# Redesigning an antibody Fv against a Dermacentor nucleoredoxin-like protein

The target was nucleoredoxin-like protein 2 isoform X3 from Dermacentor, possibly one domain of it.

Target sequence: MADIFKGKSLIKKDGKSFPAEPVLRDKQLICLYFAAQWCPPCRMFTPVLANVYKDAKEDNLAIEVVFISADRNKQDMLNYMRTSHGDWYGLPFDDPLQRRTALPAAGASRGGYSR

Starting Fv, numbered sequentially along each chain: VH: QVQLQESGPGLVKPSETLSLTCTVSGGSISSGYYSWGWIRQPPGKGLEWIGSIYYNRYPFYNPSLKSRVTISVDTSKNQFSLKMNSMTAADTAVYYCAREDSYVQKTENGVIVDYIQYWGQGTLVTVSS VL: QSALTQPPSVSGAPGQRVAISCTGSSAFSGGGFFVHWYQQLPRTAPKLLIYGNNNRPSGVPDRFSGSQSGTSASLVITGLQPEDEADYFCQSYDLSLSAGVFGTGTKVTVL

Here is the predicted structure of the unmutated complex.
């Protein structure tokens, strides 16, 4: 697990909070998904990632996705998660780590995994 | 009712920079979940998407034009703008500003899809010496 | 080459049915092929006709309809009228380019 989540909580799309350590402890791959609802490449890519995630979980792969939101506010973040995201986790919008992780300029990547 | 109006020069010399402004009326450019875009159409030809900006966050550009295009927003004037450097005769076209709306397409996972709801009237820009 | 291909022209007599195809390249085969249609009357700006394959905005006559299957979409005009003589463009989002793309355009002629 990346040390950046030590002592942190993660949320699901319904807003329920989970300690990050038990969620990430046994994962071989943790994908950080930098995205926002206002980002057109992200809007088109998120459902694709959701299908890949679903297939991976059905195959019992030790993978997890953590959404790092660049949305304007908490409500937009949760709305995006409910609308388009897979049944994975997000970093809480108010977490200071949200402000220290850079979204690539212009959001020009395909909304894909980067770091 | 939202209305869009382009303004700017109709004639640009080769190698110079085009600067166009779109004035939005009947709604605030800073409200909602809209993208504000630019499209062009060479005379007698098809449509080409230039780029768009979601509210005043980050612009997204057509890769073929990205190196010479800048889109920006002035919320105090309720306007957004296009700058295009290094103009050539191939850039002669009618330039449209636009508002892009979105909808949620229900599939296995909801997809947020953008489409152009409102178009400006268009302004012809001729590149000639 | 455009990623969205349309026939250059179609024609029909008043009252007839015409269909305009919009065929996406393999870049659209990964799912999420959502097509919008715009009507451009002579010397005017384009106008939204259909969005998201088959949604008709308020004020667009119900003789216009859209459909999509695989990497192909279709705009159908039934009861063709003289005022339908225009250019028609499809549009979609090409994820591999991270860009919106327009089809090549179709001129509809009313005979």
């Amino acid at each position: 697990m990346a040390d950046i989540f030590k002592g942190k909580s993660l949320i699901k799309k319904d807003g329920k909070s989970f300690p990050a350590e038990p969620v990430l402890r046994d994962k071989q791959l943790i994908c950080l998904y930098f995205a926002a609802q206002w980002c057109p490449p992200c809007r088109m890519f998120t459902p694709v990632l959701a299908n890949v995630y679903k297939d991976a979980k059905e195959d019992n792969l030790a993978i997890e996705v953590v959404f790092i939101s660049a949305d304007r506010n908490k409500q937009d973040m949760l709305n995006y998660m409910r609308t388009s995201h897979g049944d994975w986790y997000g970093l809480p919008f108010d977490d200071p780590l949200q402000r220290r992780t850079a979204l690539p300029a212009a959001g020009a990547s395909r909304g894909g995994y980067s770091r | 009712q939202v209305q869009l109006q382009e303004s700017g020069p109709g004639l640009v010399k080769p190698s110079e920079t085009l600067s166009l402004t779109c004035t939005v009326s009947g709604g605030s450019i800073s409200s909602g979940y809209y993208s504000w875009g630019w499209i062009r159409q060479p005379p007698g030809k098809g449509l080409e998407w230039i780029g768009s900006i979601y509210y005043n966050r980050y612009p997204f550009y057509n890769p073929s034009l990205k190196s010479r295009v800048t889109i920006s927003v002035d919320t105090s004037k309720n306007q957004f703008s296009l700058k295009m450097n290094s103009m050539t005769a191939a850039d002669t076209a009618v330039y449209y500003c636009a508002r892009e709306d979105s909808y949620v397409q229900k599939t296995e996972n909801g997809v947020i899809v953008d489409y152009i709801q409102y178009w400006g009237q268009g302004t012809l820009v001729t590149v000639s010496s | 080459q455009s990623a969205l291909t349309q026939p250059p022209s179609v024609s029909g007599a008043p009252g007839q049915r015409v269909a305009i195809s919009c065929t996406g390249s393999s870049a659209f085969s990964g799912g999420g092929f959502f097509v919008h249609w715009y009507q451009q009357l002579p010397r005017t700006a384009p106008k939204l006709l259909i969005y998201g394959n088959n949604n008709r905005p308020s004020g667009v006559p119900d003789r216009f309809s859209g459909s999509q299957s695989g990497t192909s979409a279709s705009l159908v005009i039934t009861g063709l009228q003289p005022e339908d003589e225009a250019d028609y463009f499809c549009q979609s989002y090409d994820l591999s380019l991270s860009a919106g793309v327009f089809g090549t355009g179709t001129k509809v002629t009313v005979l």

Every structure and binding outcome here was computed, and none was measured.

## The loops around target Q37 to M44

In trial 1, heavy-chain S35H and S102R improved predicted recognition over the starting design. In CDR-H1, S35 had made no steady contact, whereas histidine packed against target W38 and P40 and hydrogen-bonded to the W38 backbone. In CDR-H3, S102 had grazed target R43, whereas arginine hydrogen-bonded to target Q37.

Longer side chains plausibly bridged gaps that serine could not, though neither change was tested alone. Elsewhere, heavy-chain N109 switched its hydrogen bond from target N51 to the H85 backbone, and heavy-chain E108 lost its salt bridge to target K54. This variant became the incumbent, the best design so far and the base for further changes.

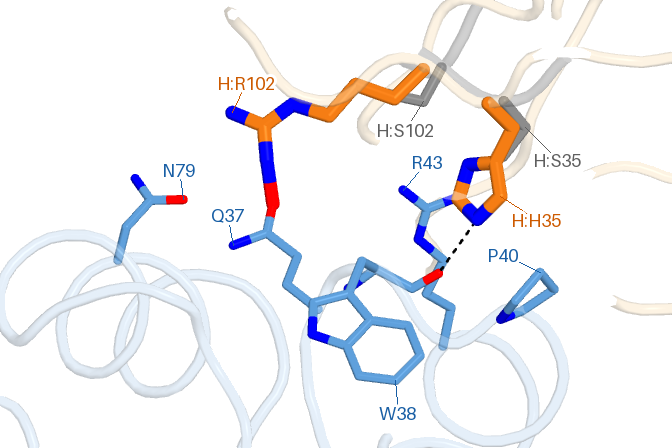
Heavy-chain S35H and S102R, with old side chains gray, new ones orange, and target residues including Q37, W38 and P40 blue. The close-ups each come from a single predicted structure, whose polar contacts are dashed; the description keeps to bonds found in a majority of the models.

In trial 2, heavy-chain R102H and N109Q sharply reduced predicted affinity. R102 had bonded to target Q37, while N109 had rested on target A50 and bonded to the H85 backbone. Altered reach may have disturbed these bonds, but the variant could not be placed reliably on the target, and it was dropped.

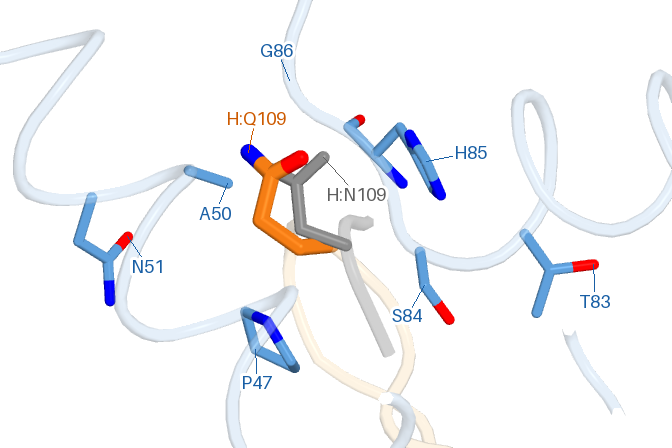
Heavy-chain N109Q near target A50 and H85.

Trial 3, heavy-chain D114Y with light-chain Y93V, appeared to impair modelled binding severely. D114 had formed a salt bridge with target R43, and Y93, in CDR-L3, had covered target P40, P41 and M44. No dependable pose emerged, but losing a complementary charge or a broad ring could each have been costly.

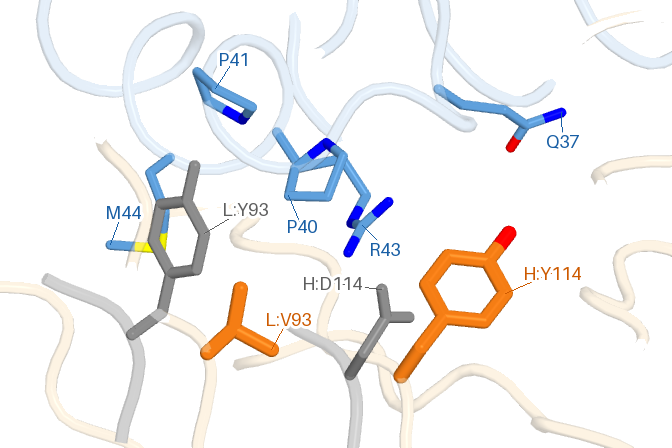
Light-chain Y93V and heavy-chain D114Y beside target P40, P41, R43 and M44.

With heavy-chain H35S and Y58G in trial 4, predicted recognition was far poorer than the incumbent's. Both H35 and the CDR-H2 residue Y58 had leaned on target W38. Removing their rings probably left that tryptophan poorly enclosed, although the new arrangement was uncertain.

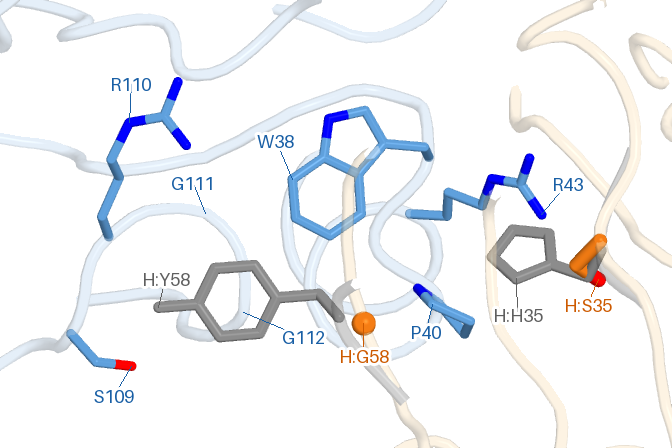
Heavy-chain H35S and Y58G, laid onto the earlier pose near target W38 and P40.

In trial 5, heavy-chain N56R and R102S strongly lowered computed affinity. N56, in CDR-H2, had no steady partner, while R102 had bonded to target Q37. Serine had already been accommodated at 102 in the starting design, so the bulky, charged newcomer at 56 was a reasonable suspect, with no trustworthy structure to confirm it.

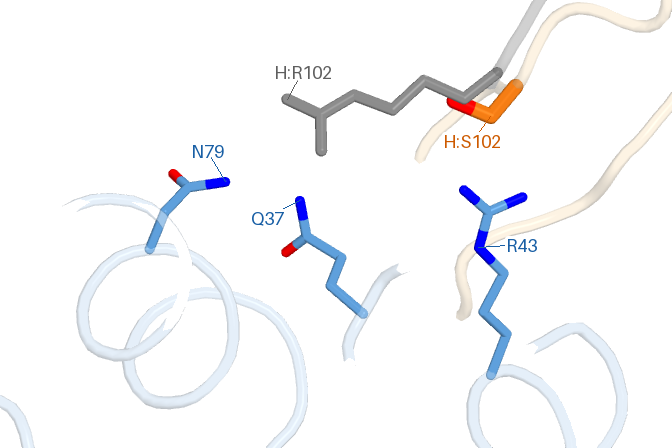
Heavy-chain R102S near target Q37, R43 and N79.

## CDR-H3 along target Y80 to H85

Trial 6 combined heavy-chain Y58D, N109Q and I112Y, and was predicted to impair binding greatly. Besides altering the partners of target W38 and H85, it replaced an isoleucine nestled among target Q37, R43 and Y80. Tyrosine may have crowded that site, and aspartate is a poor substitute for aromatic packing, but the complex was too uncertain to apportion blame.

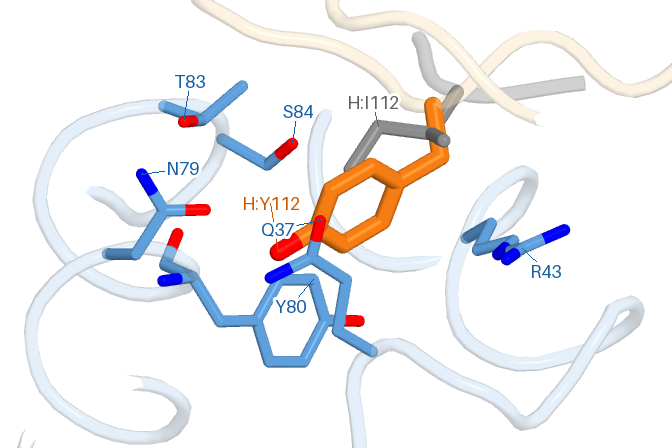
Heavy-chain I112Y, laid onto the earlier pose among target Q37, R43, Y80 and T83.

In trial 7, heavy-chain N56R, R102S and N109P left predicted recognition far below the incumbent's. Proline removed the amide side chain beside target H85 and would restrict the loop's backbone. No reliable pose was found, but the other two changes had produced that result in trial 5, so proline's own effect remained unknown.

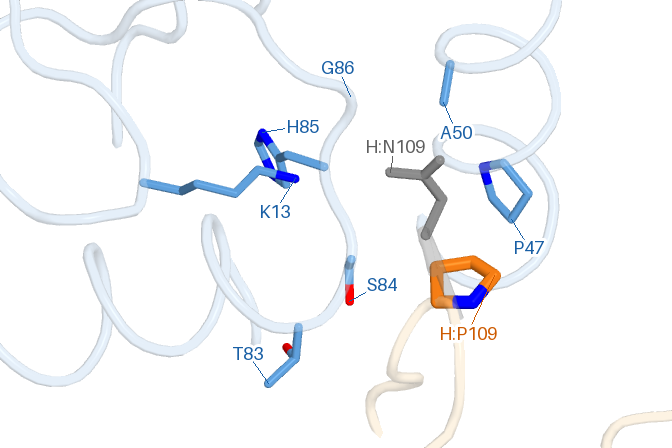
Heavy-chain N109P near target A50, S84 and H85.

Trial 8, heavy-chain N109H, G110S and V111I, brought a large reduction in expected affinity. Next to N109, the G110 backbone had hydrogen-bonded to target T83 and S84, and V111 had touched target P47. This close-fitting stretch may have needed glycine's flexibility or lacked room for extra bulk, though the new contacts could not be established. The trial 1 design remained the incumbent.

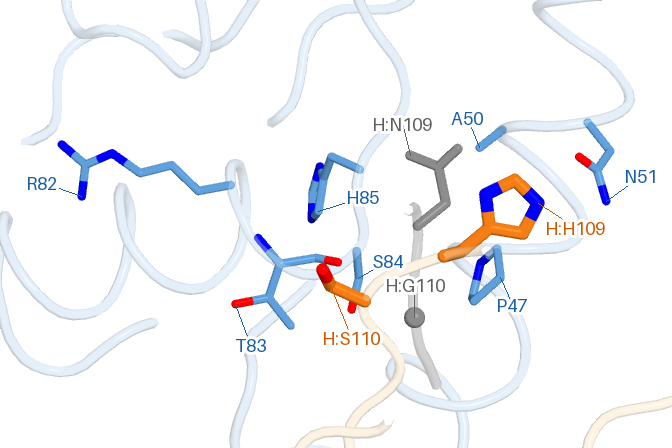
Heavy-chain N109H and G110S, laid onto the earlier pose beside target T83, S84 and H85.

## The surfaces over target W38 and M44

In trial 9, heavy-chain S30N and Y58W appeared to have little effect on modelled binding. Position 30 bonded to target R72 through its backbone, which asparagine preserved, and tryptophan lay against target W38 as tyrosine had. One aromatic ring seemed able to replace another. Heavy-chain G32 also gained a backbone bond to target R72, but the incumbent stayed.

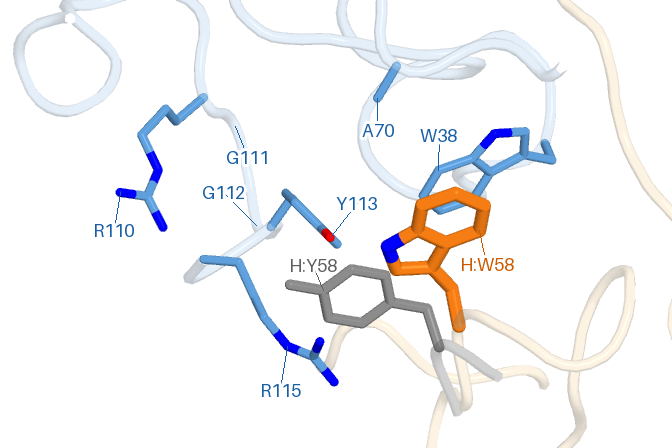
Heavy-chain Y58W beside target W38.

With light-chain Y93E and S98T in trial 10, predicted recognition was much poorer. Y93 had spanned target P40, P41 and M44, while S98 had only skimmed P41. The variant had no credible placement, but a carboxylate would be expected to suit that nonpolar patch badly.

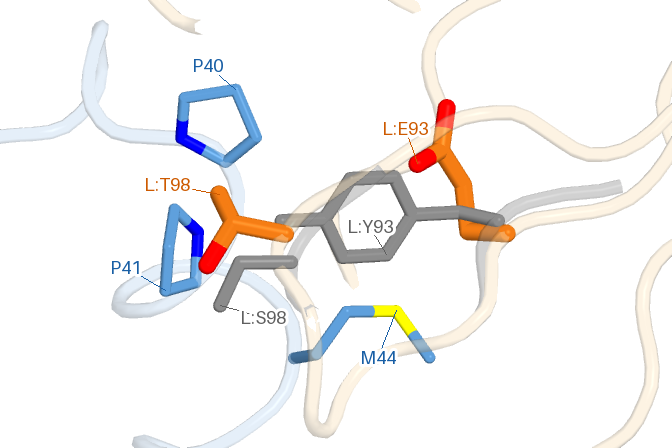
Light-chain Y93E and S98T, laid onto the earlier pose against target P40, P41 and M44.

In trial 11, heavy-chain V111A and light-chain G32I enhanced predicted affinity. Alanine exchanged valine's packing against target P47 for glancing contact with R43, M44 and P47. In CDR-L1, G32 had scarcely reached target M44, whereas isoleucine packed against it.

Heavy-chain V113 also settled onto target M44, and light-chain L95 onto target F45. Fuller burial of this hydrophobic patch was a likely explanation, perhaps helped by the smaller alanine. Both changes entered the incumbent.

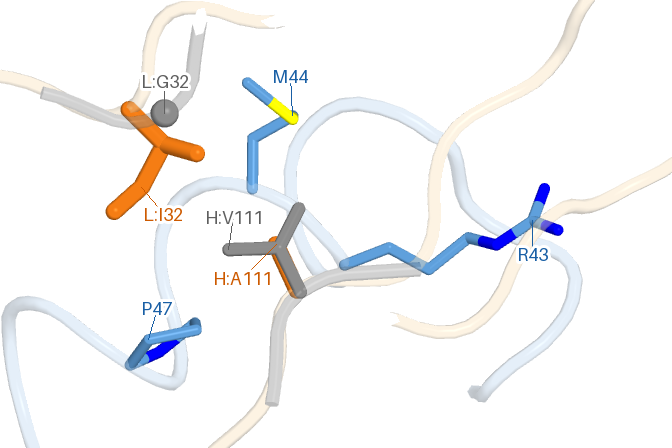
Heavy-chain V111A and light-chain G32I around target R43, M44 and P47.

## The rim and the region of target R43

Trial 12, heavy-chain S30A and E108M, appeared to impair computed binding. Position 30 brushed target R72 both before and after. E108 had lightly touched target R82 and T83, while methionine found no steady partner. Such marginal contacts did not explain the decline, and the pair was discarded.

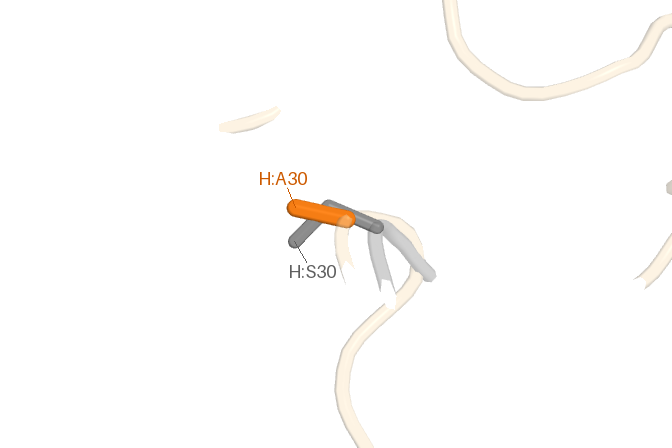
Heavy-chain S30A, with no target residue close enough to draw.

In trial 13, heavy-chain R102E and V113K with light-chain Y93M made predicted recognition far worse. R102 had bonded to target Q37, and both V113 and Y93 had covered target M44. Adding a charge beside that methionine while removing a ring probably disfavored packing, although no convincing pose was available to inspect.

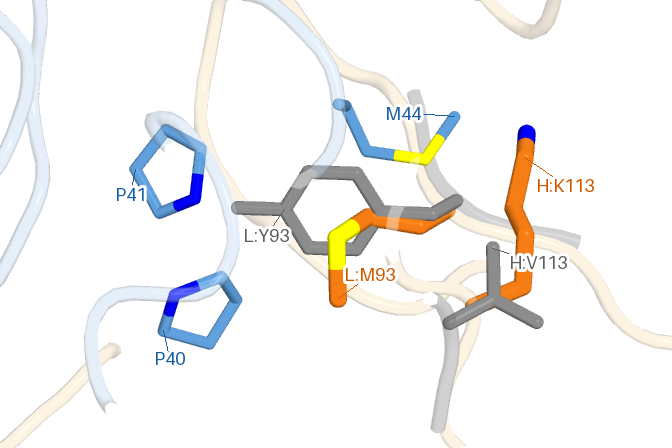
Light-chain Y93M and heavy-chain V113K, laid onto the earlier pose near target P40, P41 and M44.

Trial 14, heavy-chain R102Q and light-chain I32L, was predicted to be roughly affinity-neutral. Glutamine lost the hydrogen bond to target Q37, merely brushing it and R43. Leucine kept contact with target M44 and reached V48, while light-chain L95 slipped off target M44. Either gains offset losses or these differences mattered little. Neither change was kept.

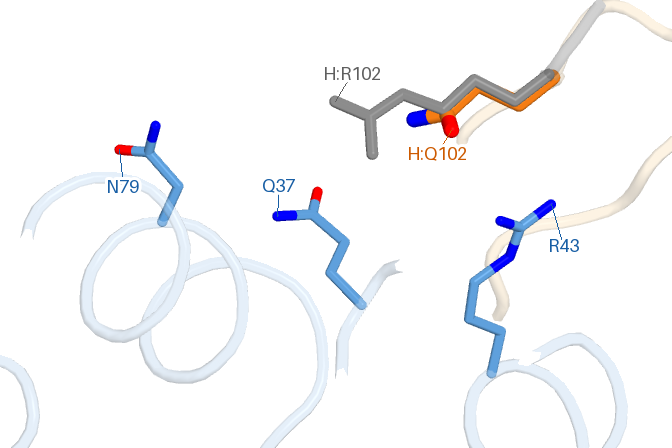
Heavy-chain R102Q near target Q37, R43 and N79.

In trial 15, heavy-chain Y33R, N56H and V104T appeared to improve modelled binding. Y33 had packed against and hydrogen-bonded to target D76, yet arginine made no steady contact. Position 56 still lacked a partner, and position 104 still grazed target T83.

Heavy-chain R102 traded its bond to target Q37 for packing against R43, while heavy-chain Y54 lost a bond to target R72 and heavy-chain V113 lost its packing on target M44. The contacts did not account for the gain, but all three changes were carried forward.

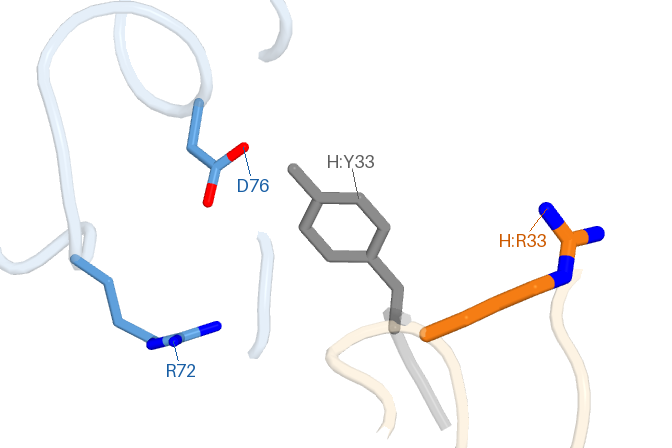
Heavy-chain Y33R near target R72 and D76.

With heavy-chain R57G and R102S in trial 16, predicted recognition improved over the incumbent. R102 had held its positive charge close to target R43, whereas serine touched R43 only lightly, plausibly relieving repulsion. Position 57 made no steady contact in either form, but neighboring heavy-chain H56 now packed against target W38 and R72, perhaps because glycine let CDR-H2 adjust. Light-chain F34 also gained packing on target M44. Both changes were kept, their separate contributions unresolved.

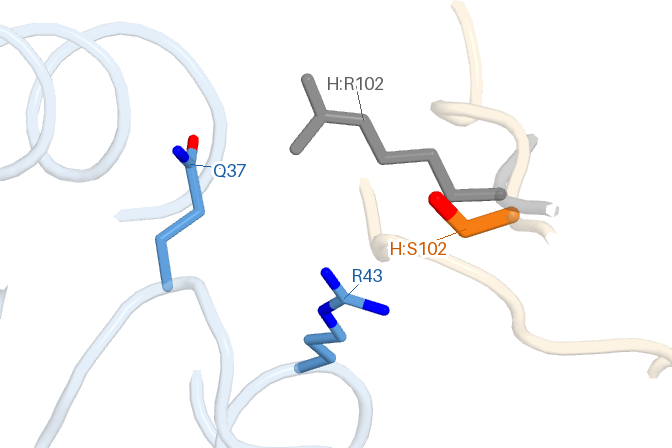
Heavy-chain R102S beside target Q37 and R43.

## The whole interface

The trial 16 design was the best overall, with predicted binding far better than the start. It carried heavy-chain Y33R, S35H, N56H, R57G, V104T and V111A, plus light-chain G32I. Heavy-chain position 102 had returned to serine.

Final sequence: VH: QVQLQESGPGLVKPSETLSLTCTVSGGSISSGRYHWGWIRQPPGKGLEWIGSIYYHGYPFYNPSLKSRVTISVDTSKNQFSLKMNSMTAADTAVYYCAREDSYTQKTENGAIVDYIQYWGQGTLVTVSS VL: QSALTQPPSVSGAPGQRVAISCTGSSAFSGGIFFVHWYQQLPRTAPKLLIYGNNNRPSGVPDRFSGSQSGTSASLVITGLQPEDEADYFCQSYDLSLSAGVFGTGTKVTVL

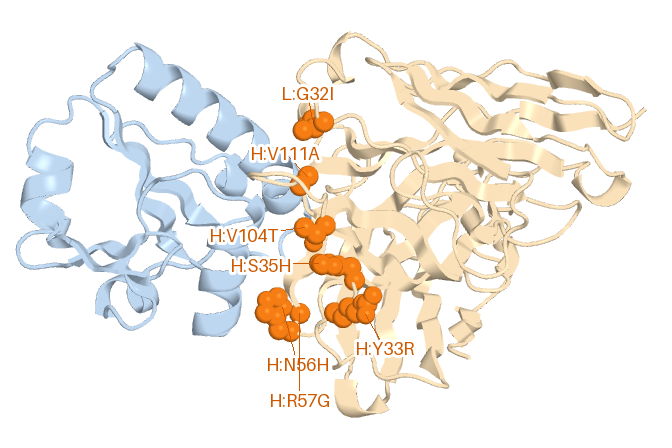
The final complex, with the target pale blue, the binder pale orange, and side chains that differ from the start as orange spheres.

The predictions favored rings around target W38 to P41, supplied by heavy-chain H35, Y54, H56, Y58 and F60, with tryptophan tolerated at 58. Over target M44 and F45, they favored hydrophobic cover from light-chain F34, Y93, L95 and an isoleucine or leucine at 32. In heavy-chain CDR-H3, the preferred designs kept N109 and G110 for hydrogen bonds to target T83 through H85, a small residue at 111, I112 for packing, and acidic D114 opposite target R43.

Because changes came in groups, the warnings were inferences. The predictions argued against stripping the rings from heavy-chain 58 or light-chain 93, putting charges over target M44, enlarging heavy-chain 109 to 112, and removing the negative charge that paired with target R43 or crowding that arginine with another positive one.